Side-chain replacements in a nanobody against an archaeal DUF4258 protein

The starting design was a 123-residue nanobody that set all three of its binding loops, the CDRs, against a patch of helix, strand and loop on its target, an archaeal DUF4258 domain-containing protein. Nothing was measured at the bench; every structure and every effect on binding was computed.

Target sequence: MGIYSTKPIQRVSPQEFQDLIKGKNVVISPHAIWHLSNQQRKVFNVEELISMVKRETPRKVYLQENERYAAYYRKSDGYRKLIIEIKDNKTIVVTFVDMSEIPKLNL

Starting nanobody: QVQLVESGGGLAQAGGSLRLSCAASGRTSSVIGMAWFRQPPGKEREFVAAGRVVTGRTYYADSVKGRFTISRDNAKNTVYLQMNSLKPEDTAVYYCAAGLAPTIRRESDANYWGQGTQVTVSS

The two are predicted to dock like this:
Amino acid sequence: MGIYSTKPIQRVSPQEFQDLIKGKNVVISPHAIWHLSNQQRKVFNVEELISMVKRETPRKVYLQENERYAAYYRKSDGYRKLIIEIKDNKTIVVTFVDMSEIPKLNL
Amino acid sequence: QVQLVESGGGLAQAGGSLRLSCAASGRTSSVIGMAWFRQPPGKEREFVAAGRVVTGRTYYADSVKGRFTISRDNAKNTVYLQMNSLKPEDTAVYYCAAGLAPTIRRESDANYWGQGTQVTVSS
């Protein structure tokens, strides 16, 4: 098993994931913002991202080999995949990417 | 929800051994980290040991390192604490903790707690 592998290895119940994190502090890693284009930065809203994590139930959640979570949230036009680390009593959004579909996985 | 049930507590002599078990049941897909804490008489609950389901990595409080061993049976969603070379200072209620955090080292890292099992070590 490799260090820092992003391979999804286990399904996690989206409702239980949400129930267990919604009362926790949510932090957006500077890394999550670092690679946004200038145009993306102009429309990016950190509070909307935090609200998504706190209030919305993701459609799919997977545990990755690196022990981070891949959580897919519905958007009006596709999905937002968040990579989430849970440590030190925080829910940390490590990065995110928008996509049209959730990958089909045999888990 | 997840239920955690500890067993294996009791009375031991100094220098003796005990083995605690904690079985997780219910919606265990949210049980990623598992750990042991203890509350000595008249003191705050303190971290003892933690293990992870994916990496198998383990962590111990300095006071138990080398004497206690945490292990996990993945098929049974059960974590164990083998306690060797017991001391009167190990007397405490031992609690199982679990949750989404892969490393549970503080009470606030845990989503679920067991009811606790008493361990008493006589001199």

Numbering is sequential along each chain and follows no antibody scheme. In the binder's CDR1, Arg27 and Ser30 met the target's helical Glu16, and Ile32 rested on target Leu63. In CDR2, Arg52, Val54 and Thr55 gathered around target Glu67. CDR3 placed Leu100 among target Phe17, Leu20, Tyr69 and Ile86, then reached the target loops bearing Lys24, Asp88 and Asn89. Each step made replacements in the best design so far, called the template.

Step 1 was V54I/R57K, in CDR2. Val54 lay against target Ile9, Glu65 and Glu67, while Arg57 had no steady partner. I'd call the pair a big winner for predicted binding, and it became the template. Ile54 now touched target Tyr4 and Glu67, Lys57 stayed free, and binder Leu100 added target Val12 and Glu16, although some contacts elsewhere lapsed. Isoleucine's extra carbon may have improved the packing, but this step could not separate the two replacements.

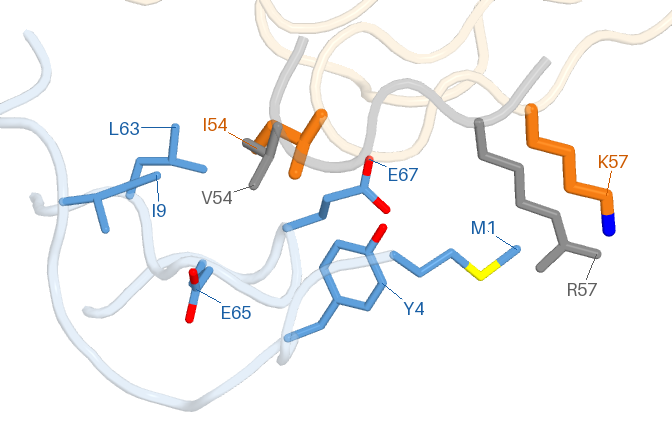
V54I/R57K near target Tyr4, Ile9 and Glu67, with old side chains gray, new ones orange and target residues blue. Dashes in these pictures mark polar contacts in a single prediction; some don't hold up in repeat predictions, and the text doesn't count them.

Step 2 was T55P/N111R. Thr55 in CDR2 leaned on target Tyr4, and Asn111 in CDR3 grazed target Glu16 and Leu20. Applied to the template, the pair strongly disfavored predicted binding. The variant could not be placed reliably on the target. Proline may have strained the loop, or arginine may have crowded the target helix.

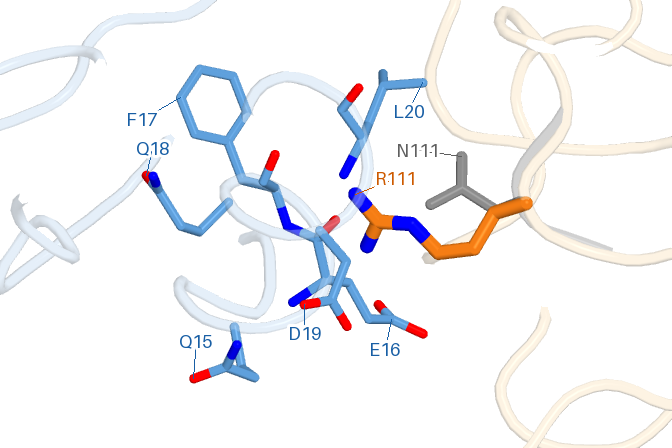
N111R beside target Glu16, Asp19 and Leu20, overlaid on the template's pose.

Step 3, G33A, added a methyl group at a CDR1 position with no lasting target contact. With G33A installed, the nanobody was predicted to be a far inferior binder. No trustworthy pose emerged, and the contacts did not explain the loss. Glycine may have allowed a loop shape that this template needed.

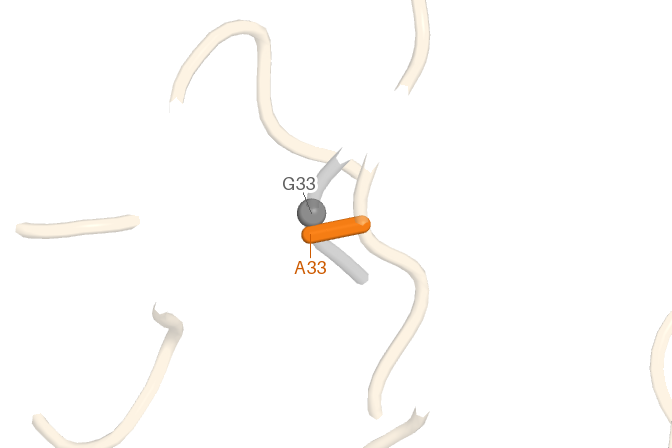
G33A in the binder, with no target residue near enough to be drawn.

Step 4 was S29D/D109L. Ser29 in CDR1 touched target Gln10, and Asp109 in CDR3 formed a salt bridge with target Lys24. The variant was one to drop, as it was computed to bind worse. The nanobody sat differently, with Asp29 brushing target Asp19 and Lys22, and Leu109 brushing target Ile9, Gln10 and Leu63. Losing the salt bridge may have freed it to move.

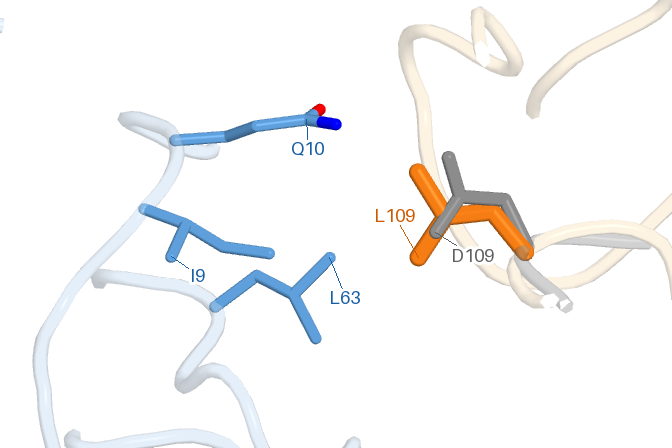
D109L near target Ile9, Gln10 and Leu63, with the old binder overlaid on the new pose.

Step 5 was S108H/N111I, in CDR3. Ser108 made a backbone hydrogen bond to target Lys24 and also bonded to target Asn89; Asn111 skimmed the target helix. Once these replacements were made, the binder was expected to grip far more loosely than the template. Its position was left uncertain. Both sites had traded a small polar side chain for a bulkier one, perhaps without room for it.

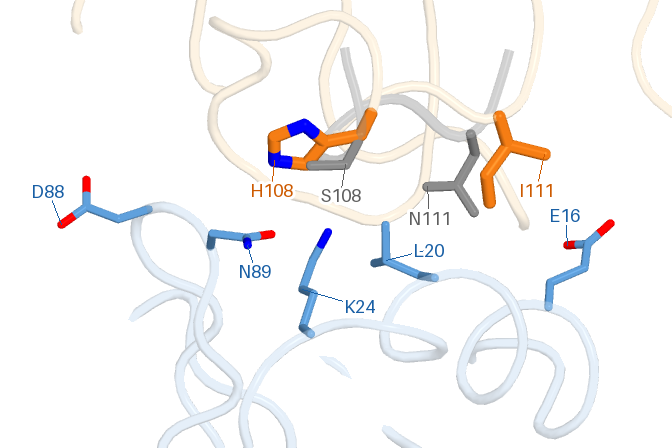
S108H/N111I with target Glu16, Leu20, Lys24 and Asn89.

Step 6 was S29F/R106S. Ser29 lay against target Gln10, and Arg106 in CDR3 against target Asn89. I'd call this pair a loser for predicted binding. Phe29 made a backbone hydrogen bond to target Gln10, which needs no aromatic ring, while Ser106 hardly reached target Asn89. The shorter side chain plausibly gave up packing that the phenylalanine did not repay.

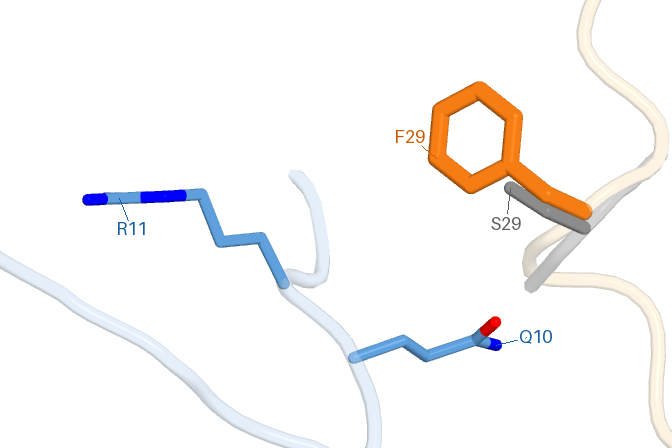
S29F beside target Gln10 and Arg11.

Step 7 was I54M/P102I. Ile54 touched target Tyr4 and Glu67, and Pro102 in CDR3 also rested on that glutamate. In the model, applying them to the template weighed heavily against binding. No dependable pose was found. Methionine is more flexible than isoleucine, and removing proline frees the backbone, so either could have loosened the fit around target Glu67.

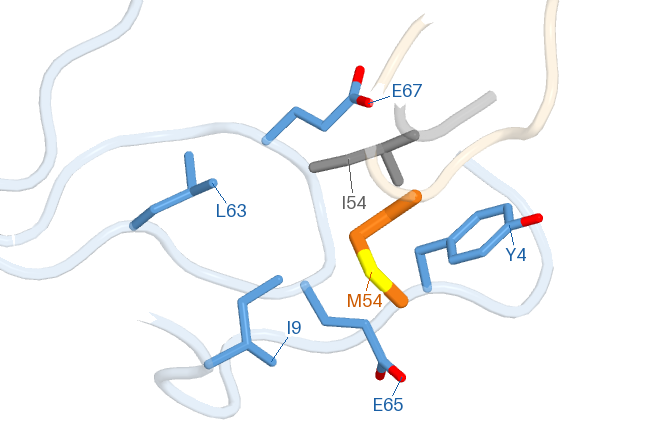
I54M near target Tyr4, Ile9, Leu63 and Glu67.

Step 8 was R52Q/L100F/D109I. Arg52 and Asp109 formed salt bridges with target Glu67 and Lys24, respectively. Leu100 nestled among target Val12, Glu16, Phe17 and Tyr69, with a backbone hydrogen bond to the tyrosine. With all three installed, the modelled binder proved much inferior. It had no convincing placement. Two charges used in salt bridges were gone, and phenylalanine may have been too large, but the blame could not be divided.

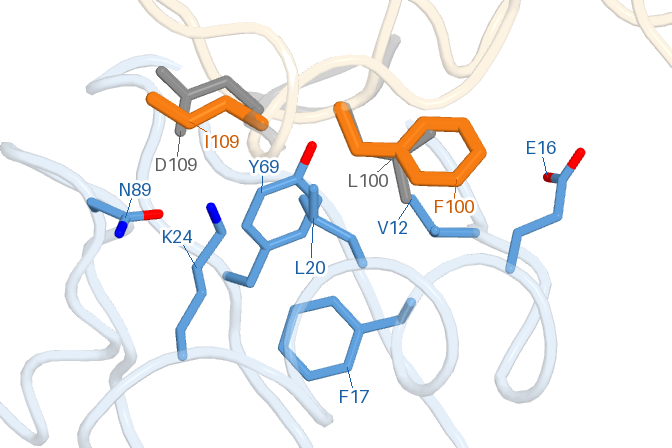
L100F/D109I near target Phe17, Lys24 and Tyr69, overlaid on the template's pose.

Step 9 was R106H/N111Y/Y112R, all in CDR3. Arg106 touched target Asn89, Asn111 grazed the target helix, and Tyr112 hydrogen-bonded to target Glu16. This variant was a discard, with far worse predicted binding. Its contacts could not be read with confidence. Arginine might seem a natural partner for glutamate, but any such attraction apparently failed to offset the combined changes in shape.

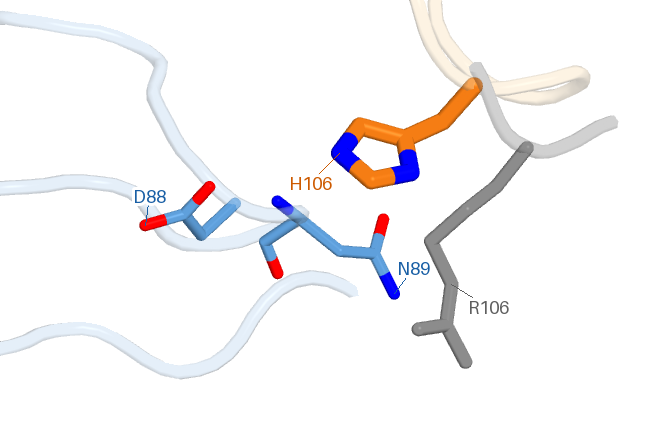
R106H beside target Asp88 and Asn89.

Step 10 was S29A/L100P/Y112G. Ser29 touched target Gln10, Leu100 occupied the hydrophobic patch by target Tyr69, and Tyr112 bonded to target Glu16. Once they were replaced, the computed grip was much looser than the template's. No reliable pose remained. Proline lacks an amide hydrogen and might have disrupted the backbone bond to target Tyr69, while glycine left no side chain to reach the glutamate.

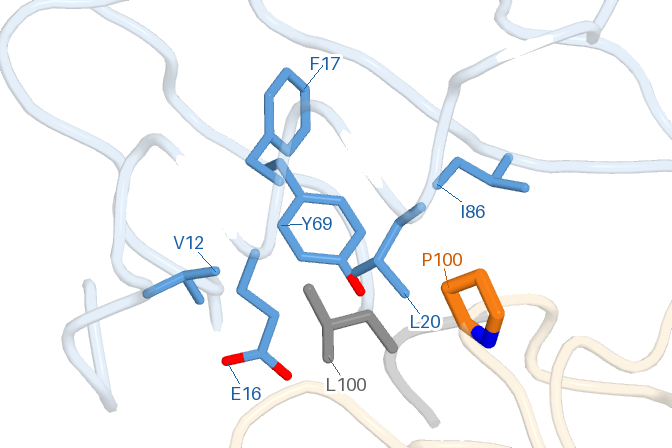
L100P among target Val12, Phe17, Leu20 and Tyr69.

Step 11, S108G, changed only the serine that bonded to target Lys24 and Asn89. I'd call it a heavy loser in the prediction. Gly108 made only glancing contact with those partners. Binder Leu100 lost target Val12 and Phe17 while gaining Leu20, and binder Arg106 left target Asn89. The serine's hydrogen bonding and more restricted backbone probably helped hold CDR3 in place.

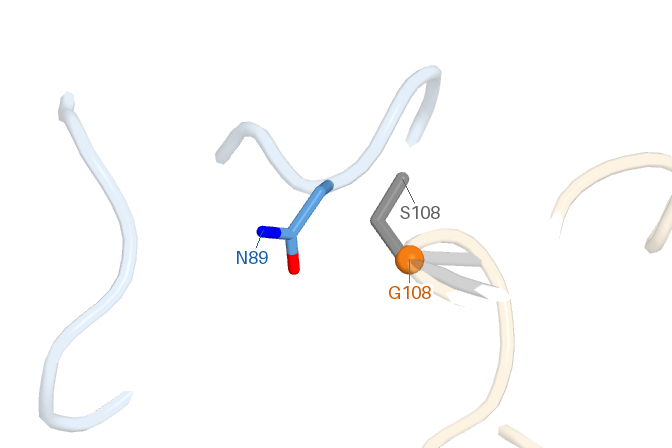
S108G beside target Asn89, with the old binder overlaid on the new pose.

Step 12 was N111Y alone, at the asparagine that lightly touched target Glu16 and Leu20. Applied to the template, it sharply disfavored modelled binding. The nanobody found no well-defined seat. Arginine and isoleucine here had also belonged to poor variants, so the light contact may have marked a tight space unsuited to larger side chains.

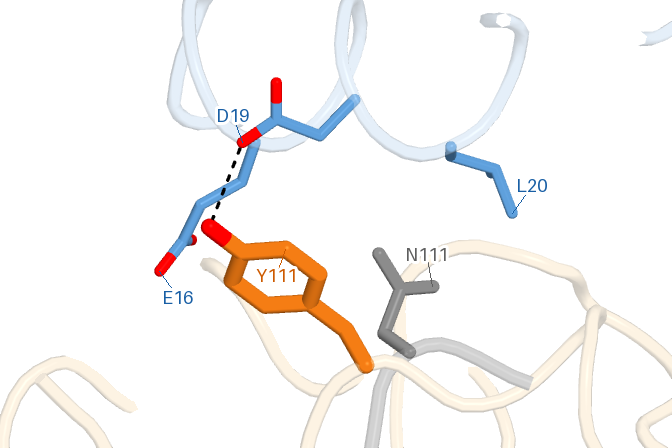
N111Y beside target Glu16, Asp19 and Leu20.

Step 13, R52K, exchanged one positive residue for another at the salt bridge to target Glu67. With lysine installed, the design was predicted to be a much poorer binder. The bridge survived, and only binder Arg106's contact with target Asn89 disappeared, so the contacts explained little. Arginine's flat guanidinium group may have offered a hydrogen-bond geometry that lysine could not copy.

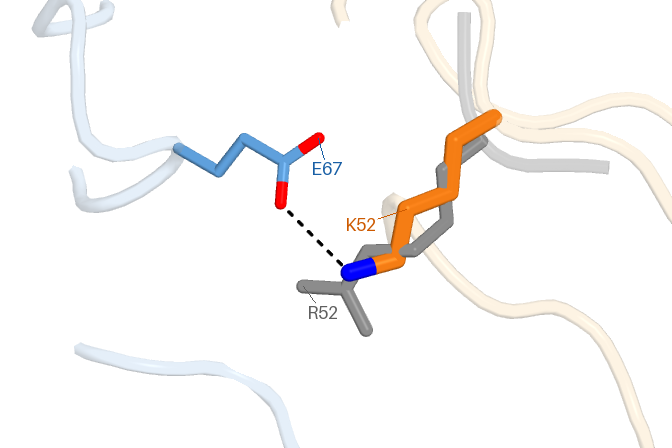
R52K beside target Glu67.

Step 14, I54V, restored the original valine while keeping Lys57. Ile54 had been lying against target Tyr4 and Glu67. The variant was one to drop, expected to bind far worse. Val54 kept only the glutamate contact, and binder Thr55 also lost target Tyr4. This reversal isolated position 54 and suggested that isoleucine's extra reach had been important to the gain in step 1.

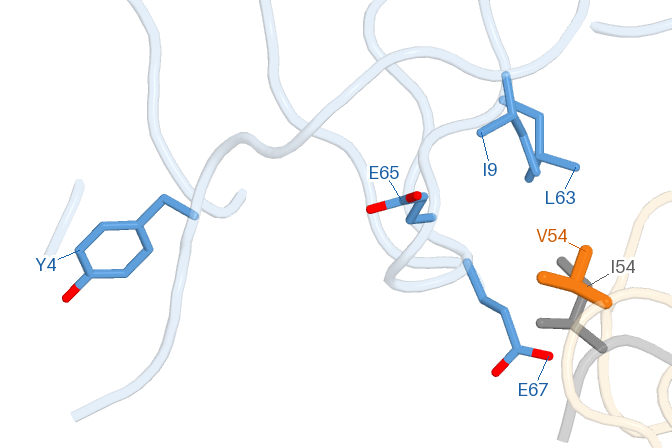
I54V near target Tyr4, Ile9 and Glu67.

Step 15, I32V, trimmed a carbon from the CDR1 residue resting on target Leu63. Once it was made, the binder was predicted to grip more tightly, and it became the new template. Val32 kept that contact, and binder Ile54 now reached the same leucine. Binder Ser29 gained a backbone hydrogen bond to target Gln10, and Ser30 a hydrogen bond to target Glu16. The smaller side chain probably let CDR1 settle closer.

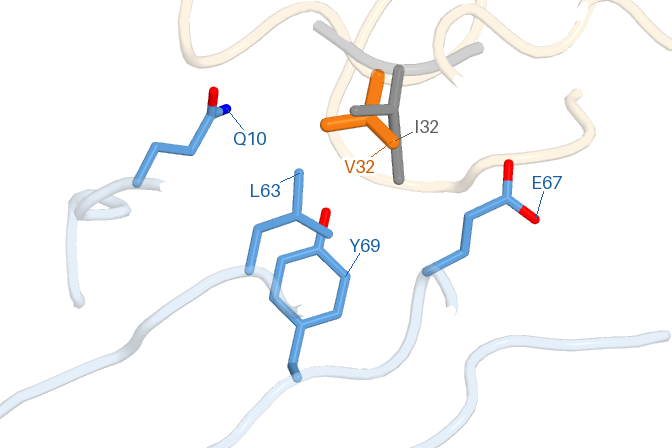
I32V among target Gln10, Leu63, Glu67 and Tyr69.

Step 16 was V32L/D109T/Y112R. Val32 touched target Leu63, Asp109 paired with target Lys24, and Tyr112 bonded to target Glu16. I'd call the trio a loser for computed binding, by a wide margin. No pose could be trusted. Renewed bulk at position 32, the lost negative charge and the missing tyrosine were all possible causes.

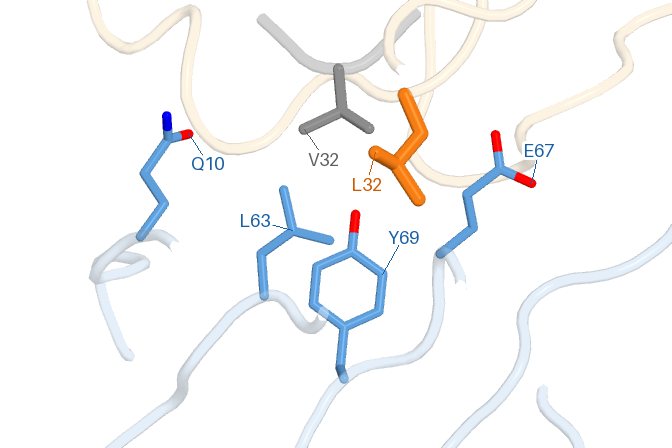
V32L among target Gln10, Leu63, Glu67 and Tyr69.

Step 17 was V31L/G33A/L100V. Val31 and Gly33 in CDR1 had no steady target partners, whereas Leu100 touched target Val12, Glu16, Phe17 and Tyr69. Applied to the template, the trio favored predicted binding and was kept. The pose shifted. Leu31 made a backbone hydrogen bond to target Gln10, and Val100 lay on target Val12, Glu16 and Leu20 while retaining the backbone bond to Tyr69. Binder Ser30 bonded to the backbone of target Ser13, and binder Lys57 gained a salt bridge to target Glu67. Binder Ile54 moved from target Leu63 and Glu67 to Gln10, and binder Ser108 lost its backbone bond to target Lys24.

Ala33 still had no steady contact. It had been very costly alone, so the changes around it, or the shifted pose, may have accommodated it. No single replacement could be given the credit.

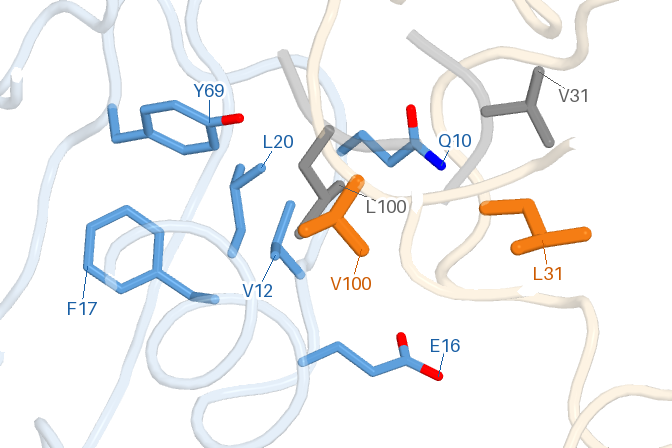
V31L/L100V among target Gln10, Val12, Glu16, Leu20 and Tyr69.

That design was the best overall. It carried V31L/I32V/G33A/V54I/R57K/L100V and was predicted to bind far better than the start, with a confidently modelled interface.

Final nanobody: QVQLVESGGGLAQAGGSLRLSCAASGRTSSLVAMAWFRQPPGKEREFVAAGRVITGKTYYADSVKGRFTISRDNAKNTVYLQMNSLKPEDTAVYYCAAGVAPTIRRESDANYWGQGTQVTVSS

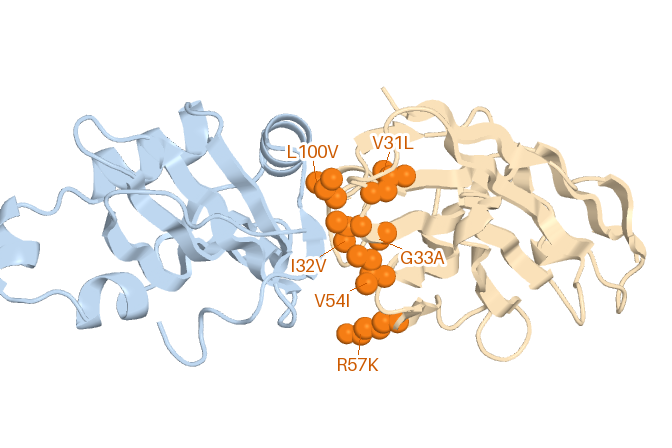
The final complex, with the target pale blue, the binder pale orange and side chains that differ from the start as orange spheres.

For this target, the predictions favored closely sized aliphatic side chains at the heart of the interface. On the binder, valine beat isoleucine at position 32, against target Leu63, whereas isoleucine beat valine at 54. Position 100 carried leucine or, alongside the CDR1 changes, valine, lying against target Val12 and the helix with a backbone bond to target Tyr69.

Around these, the favored design matched the target's polar groups. Binder Arg52 and Lys57 paired with target Glu67, and binder Asp109 with target Lys24. Binder Ser108 bonded to target Lys24 and Asn89, and binder Ser30 and Tyr112 to target Glu16.

The predictions argued most directly against lysine at binder position 52, glycine at 108 and tyrosine in place of the small Asn111. They also disfavored variants that put proline at 55 or 100, put phenylalanine at 100, or replaced binder Pro102, Arg106, Asp109 or Tyr112, although those changes were tried only in combination. Alanine at 33 was acceptable only in company with other replacements, so each of these preferences may depend on its neighbors and on the pose.